The target is chromosomal replication initiator DnaA C-terminal domain-containing protein, from a marine sediment metagenome.

Here is its sequence: MVSKVISNKMQNKLPKNIKNILRKVKELVGDIETNKHLKHLLVYLLIKEGYKIKDIATSLNLTRQGVFGISKKIHKNLVTDHLYRIWLNYIKINLFP

And here is our starting nanobody, numbered sequentially along the chain: QVQLAESGGGLVQAGGSLRLSCAASGRTSGIKTMGWFRQAPGKERDFVAGILVLGSWTYYADSVKGRFTITRDNYKNTLYLQMDSLKPEDTAVYYCKGLAYNSDEDEYYSVWGQGTLVTVSS

The predicted pose of the binder on its target:
Amino acid sequence: MVSKVISNKMQNKLPKNIKNILRKVKELVGDIETNKHLKHLLVYLLIKEGYKIKDIATSLNLTRQGVFGISKKIHKNLVTDHLYRIWLNYIKINLFP
Amino acid sequence: QVQLAESGGGLVQAGGSLRLSCAASGRTSGIKTMGWFRQAPGKERDFVAGILVLGSWTYYADSVKGRFTITRDNYKNTLYLQMDSLKPEDTAVYYCKGLAYNSDEDEYYSVWGQGTLVTVSS
């Protein structure tokens, strides 16, 4: 029980960790305030890293429905487009070493 | 939108070299990645090599690694594929592909060139 709960908590990142990720994104690829597609890519990556939809929505000033919709759209592109996978993987590797 | 035009295909003997070009035009500022794919007779279109427009990160299919080199001239908006040590199994129609972002539609889209034939004879 305790070890399983601790493991899950270690995988679920806190909202302030999202702020650090936002800073890294700006340094790496650009400002999500001026680049909507970077914001959408970041939403998807945060979900895959185990962040809660609620925390992502709060941190990025989105609705929970918006977060879910963005994730679904990005996932569709990822499954169908090898070049899209390359783009996302580059961002992922640099944000979540 | 973005338009892609391949050139440089032809007939070459095994062991030889060939360089393909893919000129990008139109709304090229939205392009995020570009790559080469190939389709041999009776086969599906397979990934060959890809490159990030933002940086110099390159990716290769195992079958071409060490023999093919993908590069991009950001100044000319042109993608290249240098193919060395060519084998008959490299015979295919080679396609250039781009992944681009359309800010008006807030969507990503793919665009393909029309293809250029590479024939490698033994």

Every structure and binding outcome here is a computer prediction, with nothing measured at the bench.

## Mutant 1: G50W and D106Y

We begin with G50W and D106Y in the binder. G50, in CDR2, grazes target I86, while D106, in CDR3, rests against target K36. What happens to predicted binding is that it goes down, so we keep the starting design. The mutant has no reliable pose to inspect, though tryptophan may simply need more room than glycine leaves.

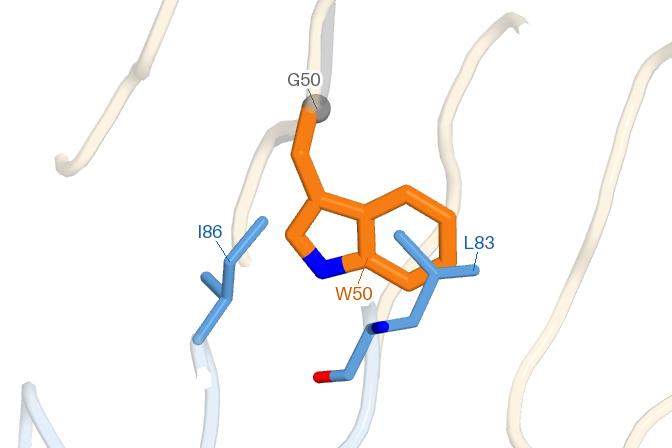
G50W near target L83 and I86, laid onto the earlier design's pose, with the old side chain gray, the new one orange and target residues blue. Here and below, any dashes link polar atoms that lie close in one sampled model; the description keeps to bonds found in a majority of the models.

## Mutant 2: L54I and D106P

The binder's L54, in CDR2, lies against target W87, and D106 against target K36. If you make L54I and D106P, predicted binding goes up, and this becomes the running best. I54 now meets target Y90, and the P106 backbone hydrogen-bonds to target H37. Proline may steady the loop, but either edit could be responsible.

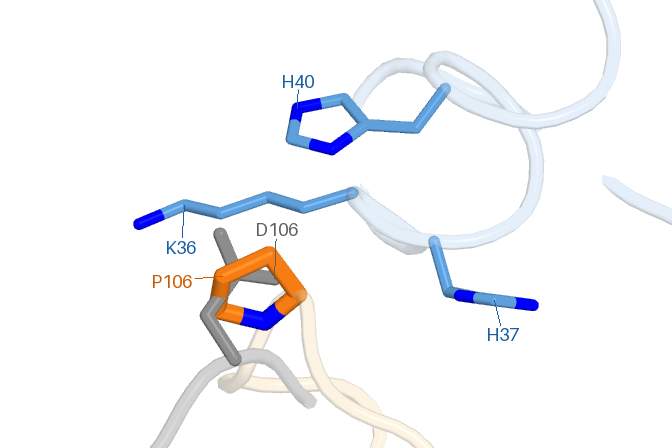
D106P beside target K36, H37 and H40.

## Mutant 3: S110W

Next, S110W replaces a CDR3 serine that just brushes target D81. In the prediction, it underperforms the running best by a wide margin and is dropped. No dependable pose emerges; plausibly, a large ring cannot fit beside that aspartate.

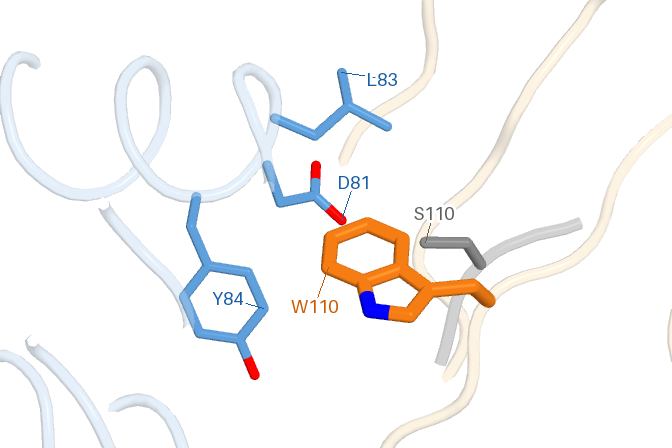
S110W with target D81, L83 and Y84.

## Mutant 4: G55S and Y101F

G55, in CDR2, has no stable contact, while Y101, in CDR3, touches target N35 and H37 and hydrogen-bonds to the former. Consider G55S with Y101F, which is predicted to improve binding. We keep both. S55 reaches target Y90, and F101 sits against target H37 and W87. Losing the hydroxyl may let the ring settle on a less polar surface, although the serine could matter as much.

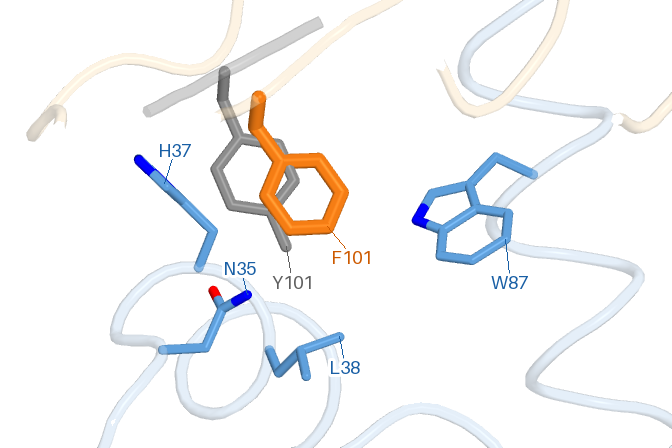
Y101F among target N35, H37, L38 and W87.

## Mutant 5: L52F and Y108F

L52, in CDR2, contacts target I86, W87 and Y90; Y108, in CDR3, contacts target Y84. Versus the running best, the L52F and Y108F mutant is predicted to be the weaker binder, so we leave it. F52 trades target I86 for I91, and F108 adds target H37, N77 and D81. But binder T33 loses target I86, and binder I54 and S55 lose target Y90. Perhaps the bulkier F52 displaces its neighbours.

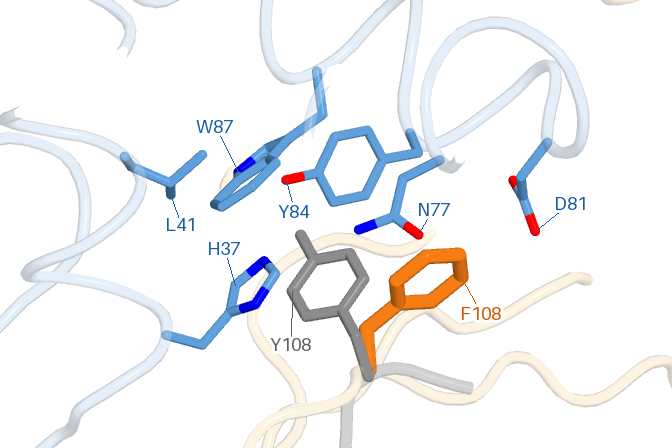
Y108F with target H37, N77, D81 and Y84.

## Mutant 6: G35M

G35, in CDR1, is only just in reach of target L83. Introducing G35M sharply lowers predicted affinity, so glycine stays. Without a trustworthy pose, we can only suspect that methionine takes up space the target's leucine needs.

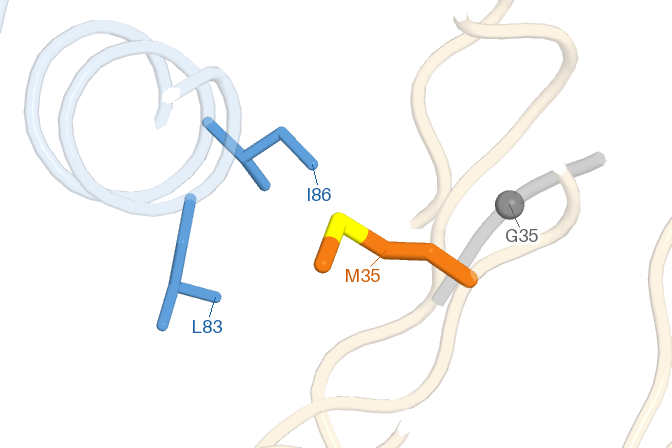
G35M near target L83 and I86.

## Mutant 7: K32W and S103Y

K32, in CDR1, leans on target W87, and S103, in CDR3, skims target T34 and N35. With K32W and S103Y, what happens to modelled binding is that it falls, and neither is kept. W32 contacts target H37 and Y84 instead, while Y103 grazes target K36. Binder T33 and L52 lose target I86, and binder I54 loses target Y90, suggesting that the added bulk shifts the interface.

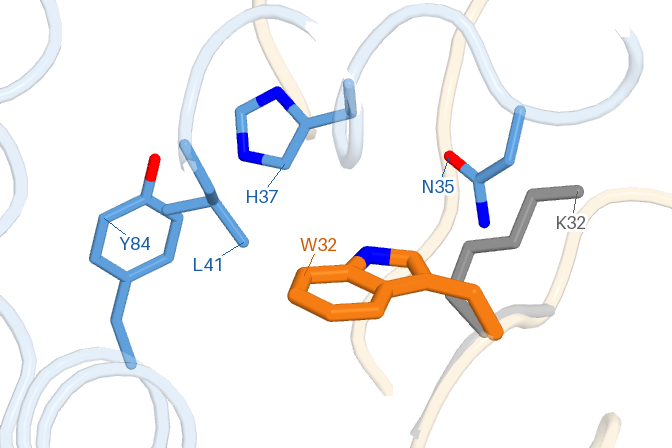
K32W near target N35, H37, L41 and Y84, with the old binder laid onto the new pose.

## Mutant 8: L52V and E105R

Back to binder L52, against target I86, W87 and Y90, along with E105 in CDR3, which brushes target H37. If you make L52V and E105R, expected binding goes up, giving a new running best. V52 retains target W87 and Y90, and R105 only skims target K36 and H37. Binder Y59 gains a hydrogen bond to target N89, though binder T33 loses target I86. Valine may let CDR2 sit closer, but we can't separate that from the charge reversal.

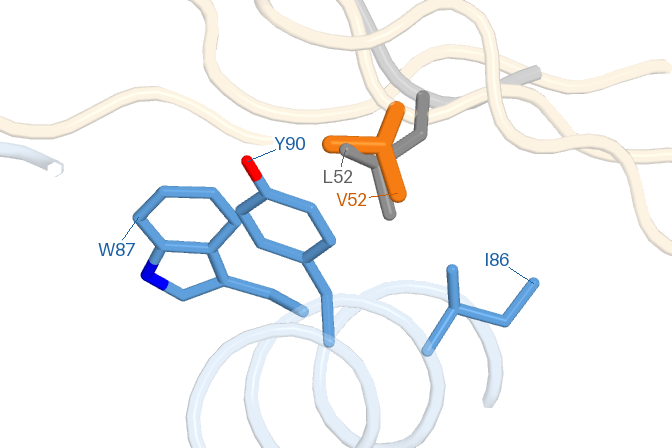
L52V with target I86, W87 and Y90.

## Mutant 9: Y59W and L99W

Now take Y59W and L99W. Y59, in CDR2, touches target I86 and hydrogen-bonds to target N89; L99, in CDR3, nestles against target L83, Y84 and W87. The mutant's predicted standing is far below the running best, and we discard it. Both tryptophans keep the packing partners, but the hydrogen bond disappears. Other contacts shuffle, and binder E107 loses its salt bridge to target K73. The rings may be too large here.

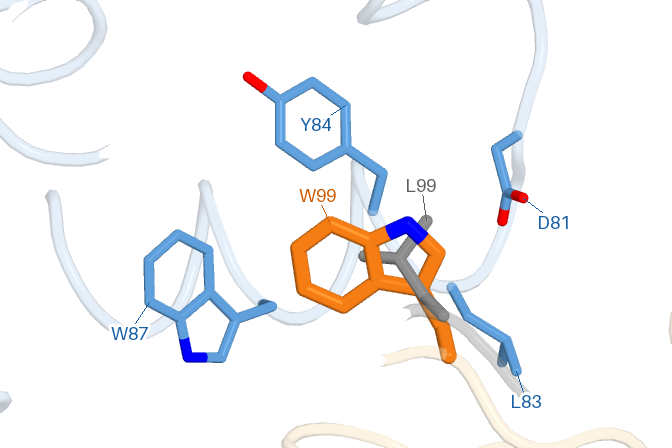
L99W among target D81, L83, Y84 and W87.

## Mutant 10: T33V

T33, in CDR1, hydrogen-bonds to the backbone of target L83 and touches target W87. Consider T33V, which improves predicted binding and is carried forward. Valine gives up the hydrogen bond but fits against target L83, I86 and W87. This edit comes alone, so it earns the credit: a methyl group apparently suits this greasy patch better than a hydroxyl.

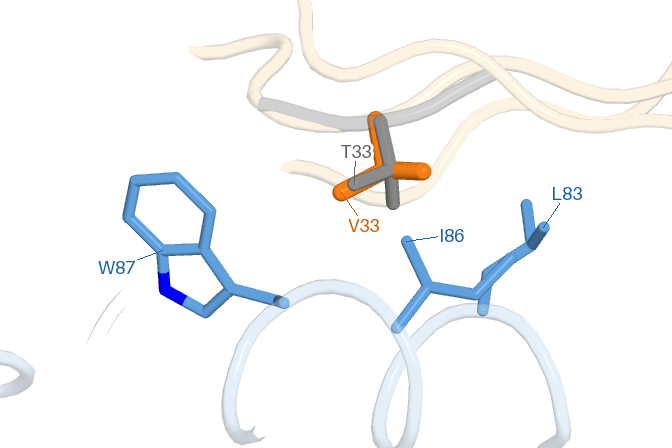
T33V against target L83, I86 and W87.

## Mutant 11: N102D and Y108T

In CDR3, N102 has no lasting contact, while Y108 now lies against target N77, D81 and Y84 and hydrogen-bonds to that aspartate. Versus the running best, the N102D and Y108T mutant is expected to bind more weakly, and is set aside. D102 also finds no partner, and T108 touches only target H37 and Y84. Despite new contacts elsewhere in the loop, threonine seems too short to replace tyrosine.

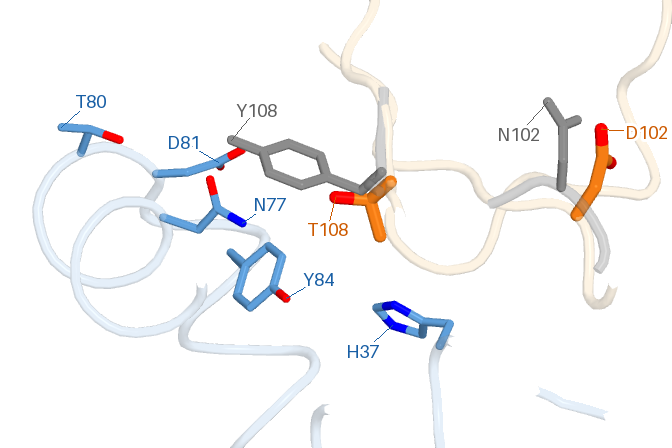
Y108T and N102D, with target H37, N77, D81 and Y84.

## Mutant 12: S56G and Y108T

S56, in CDR2, has no regular partner, whereas binder Y108 spans target N77, D81 and Y84. Introducing S56G and Y108T lowers computed affinity, so neither stays. T108 holds only target Y84, and binder L99 loses target W87. Two setbacks sharing Y108T point toward the missing tyrosine, without isolating it.

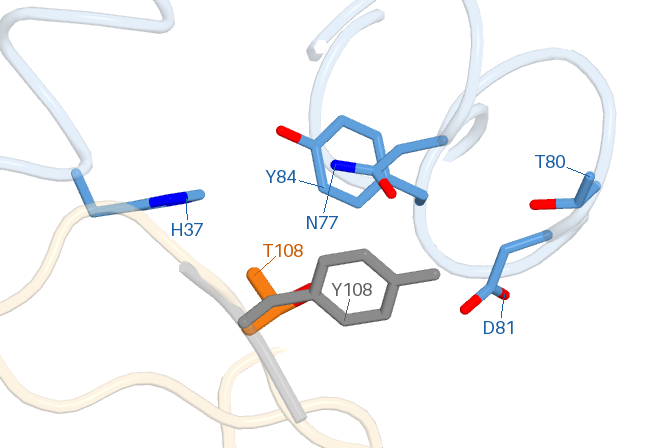
Y108T near target H37, N77, D81 and Y84.

## Mutant 13: S56G and S103Y

Here S56G, at that disengaged binder position, comes with S103Y. In the running best, S103 makes a backbone-to-backbone hydrogen bond with target K36. What happens to predicted binding is that it drops, so both serines remain. G56 has no steady contact, and Y103 loses the bond, merely grazing target T34, N35 and K36. The ring may disturb CDR3, or glycine may loosen CDR2.

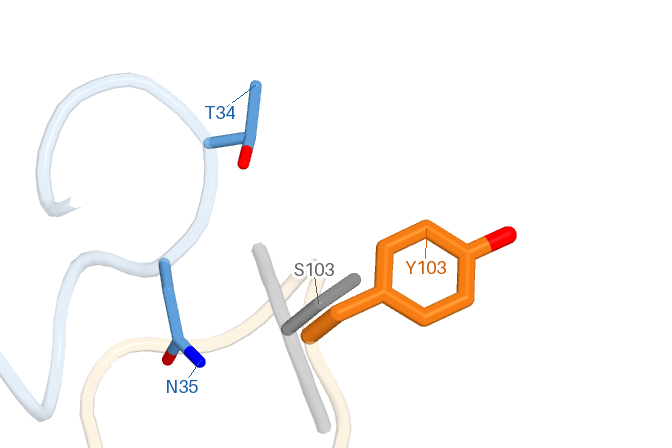
S103Y beside target T34 and N35.

## Mutant 14: V52I and S103E

Binder V52 rests on target W87 and Y90, and binder S103 has its backbone bond to target K36. If you make V52I and S103E, modelled binding goes down, and the running best stands. I52 keeps the same partners, while E103 loses the bond. That loss may contribute, as may extra bulk at position 52.

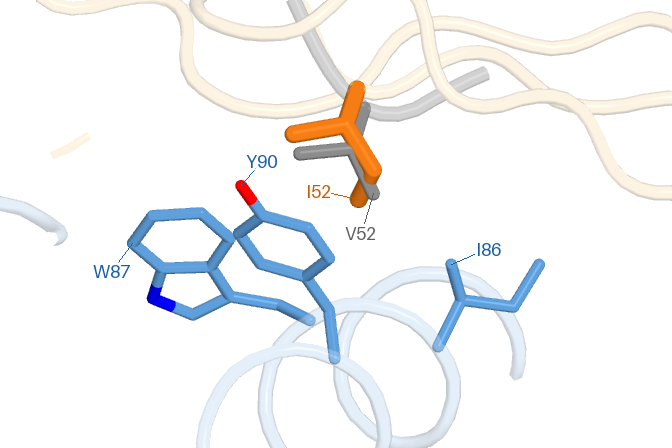
V52I with target I86, W87 and Y90.

## Mutant 15: G98A and Y108N

G98A and Y108N both lie in CDR3, where G98 brushes target L83 and Y108 covers target N77, D81 and Y84. This pair is predicted to underperform the running best, so we pass it over. A98 still only brushes its partner, and N108 holds nothing steadily. Binder Y109 and S110 gain contacts, but binder P106 leaves target K36 and H40, and the salt bridge to target K73 breaks. The tyrosine may help position the whole loop.

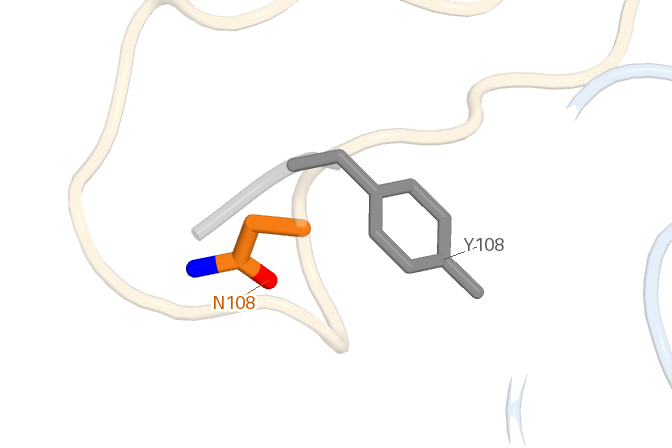
Y108N, with the old binder laid onto the new pose and no target residue close enough to draw.

## Mutant 16: V33P and L99Y

Binder V33 and L99 share target L83 and W87, and touch target I86 and Y84 respectively. Consider V33P with L99Y, which greatly worsens predicted binding and is rejected. P33 loses target I86. Y99 hydrogen-bonds to target D81 and the Y84 backbone but leaves W87, and binder F37 loses target H82. The new polar bonds seemingly cannot repay the lost packing, and proline may also distort the backbone.

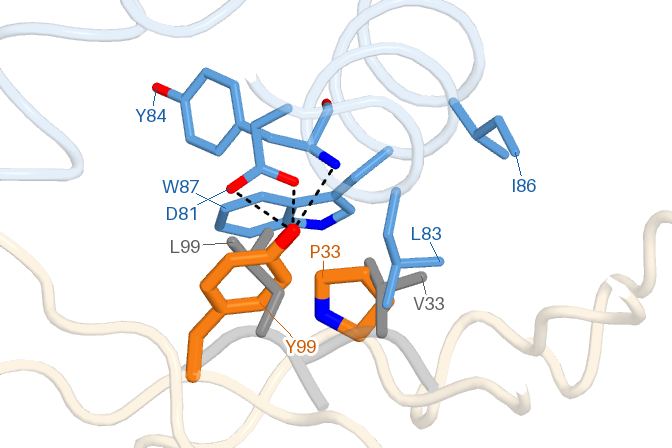
L99Y and V33P among target D81, L83, Y84, I86 and W87.

## Mutant 17: S55G and Y108Q

Binder S55 touches target Y90, and binder Y108 engages target N77, D81 and Y84. Versus the running best, the S55G and Y108Q mutant is the weaker binder in the prediction, and isn't kept. Neither new residue maintains a contact, so either loss could explain it.

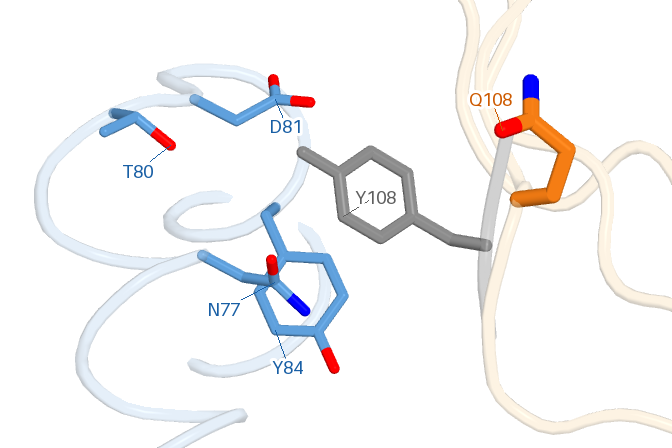
Y108Q with target N77, T80, D81 and Y84.

## Mutant 18: S55D and S103A

Again binder S55 sits on target Y90, while binder S103 bonds to the backbone of target K36. Introducing S55D and S103A lowers predicted affinity, so we keep the serines. D55 stays against the tyrosine and adds a hydrogen bond to it, and A103 preserves the backbone bond. The contacts don't explain this one.

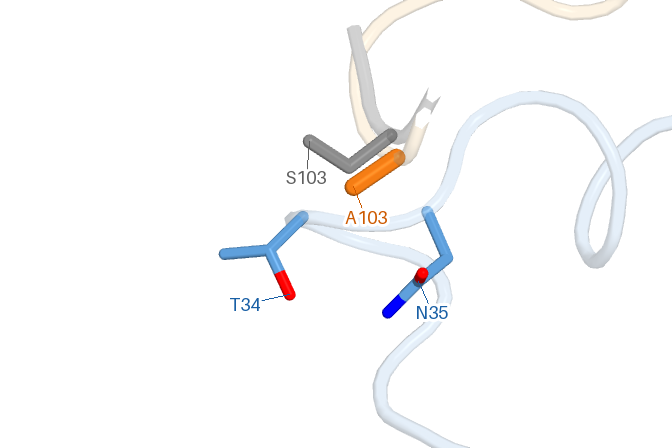
S103A beside target T34 and N35.

## What this target wants

The overall best carries T33V, L52V, L54I, G55S, Y101F, E105R and D106P. It is predicted to bind far better than the start, with a confidently modelled interface.

Here is its sequence: QVQLAESGGGLVQAGGSLRLSCAASGRTSGIKVMGWFRQAPGKERDFVAGIVVISSWTYYADSVKGRFTITRDNYKNTLYLQMDSLKPEDTAVYYCKGLAFNSDRPEYYSVWGQGTLVTVSS

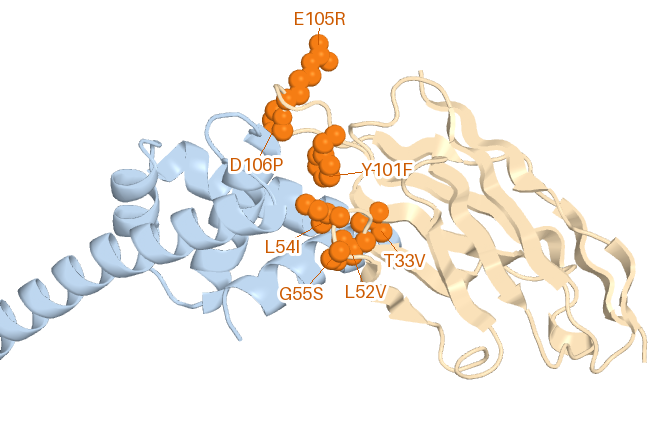
The whole final complex, with the target pale blue, the binder pale orange and side chains that differ from the start as orange spheres.

The predictions favor closely fitting hydrophobic side chains over the target's helical face of L83, Y84, I86, W87 and Y90. On the binder, that means modest aliphatic residues, V33, V52, I54 and L99, flanked by F101 and a small S55. Of the retained edits, only T33V is tested alone. Binder F37 and F47 cover target H82, binder K32 leans on target W87, and binder W57 reaches target Y90 and I93.

Around that core, the favored design keeps polar anchors. Binder K97 and E107 form salt bridges with target D81 and K73, and binder Y59 and Y108 hydrogen-bond to target N89 and D81, respectively. Binder S103 and P106 hold the edge at target K36. Every mutant replacing S103 or Y108 fares worse, though always with a second edit present.

Above all, the predictions argue against large side chains at binder G35 and S110, and possibly G50. They also disfavor mutants with aromatic rings at binder positions 32, 52 or 99, even when those rings bring new contacts.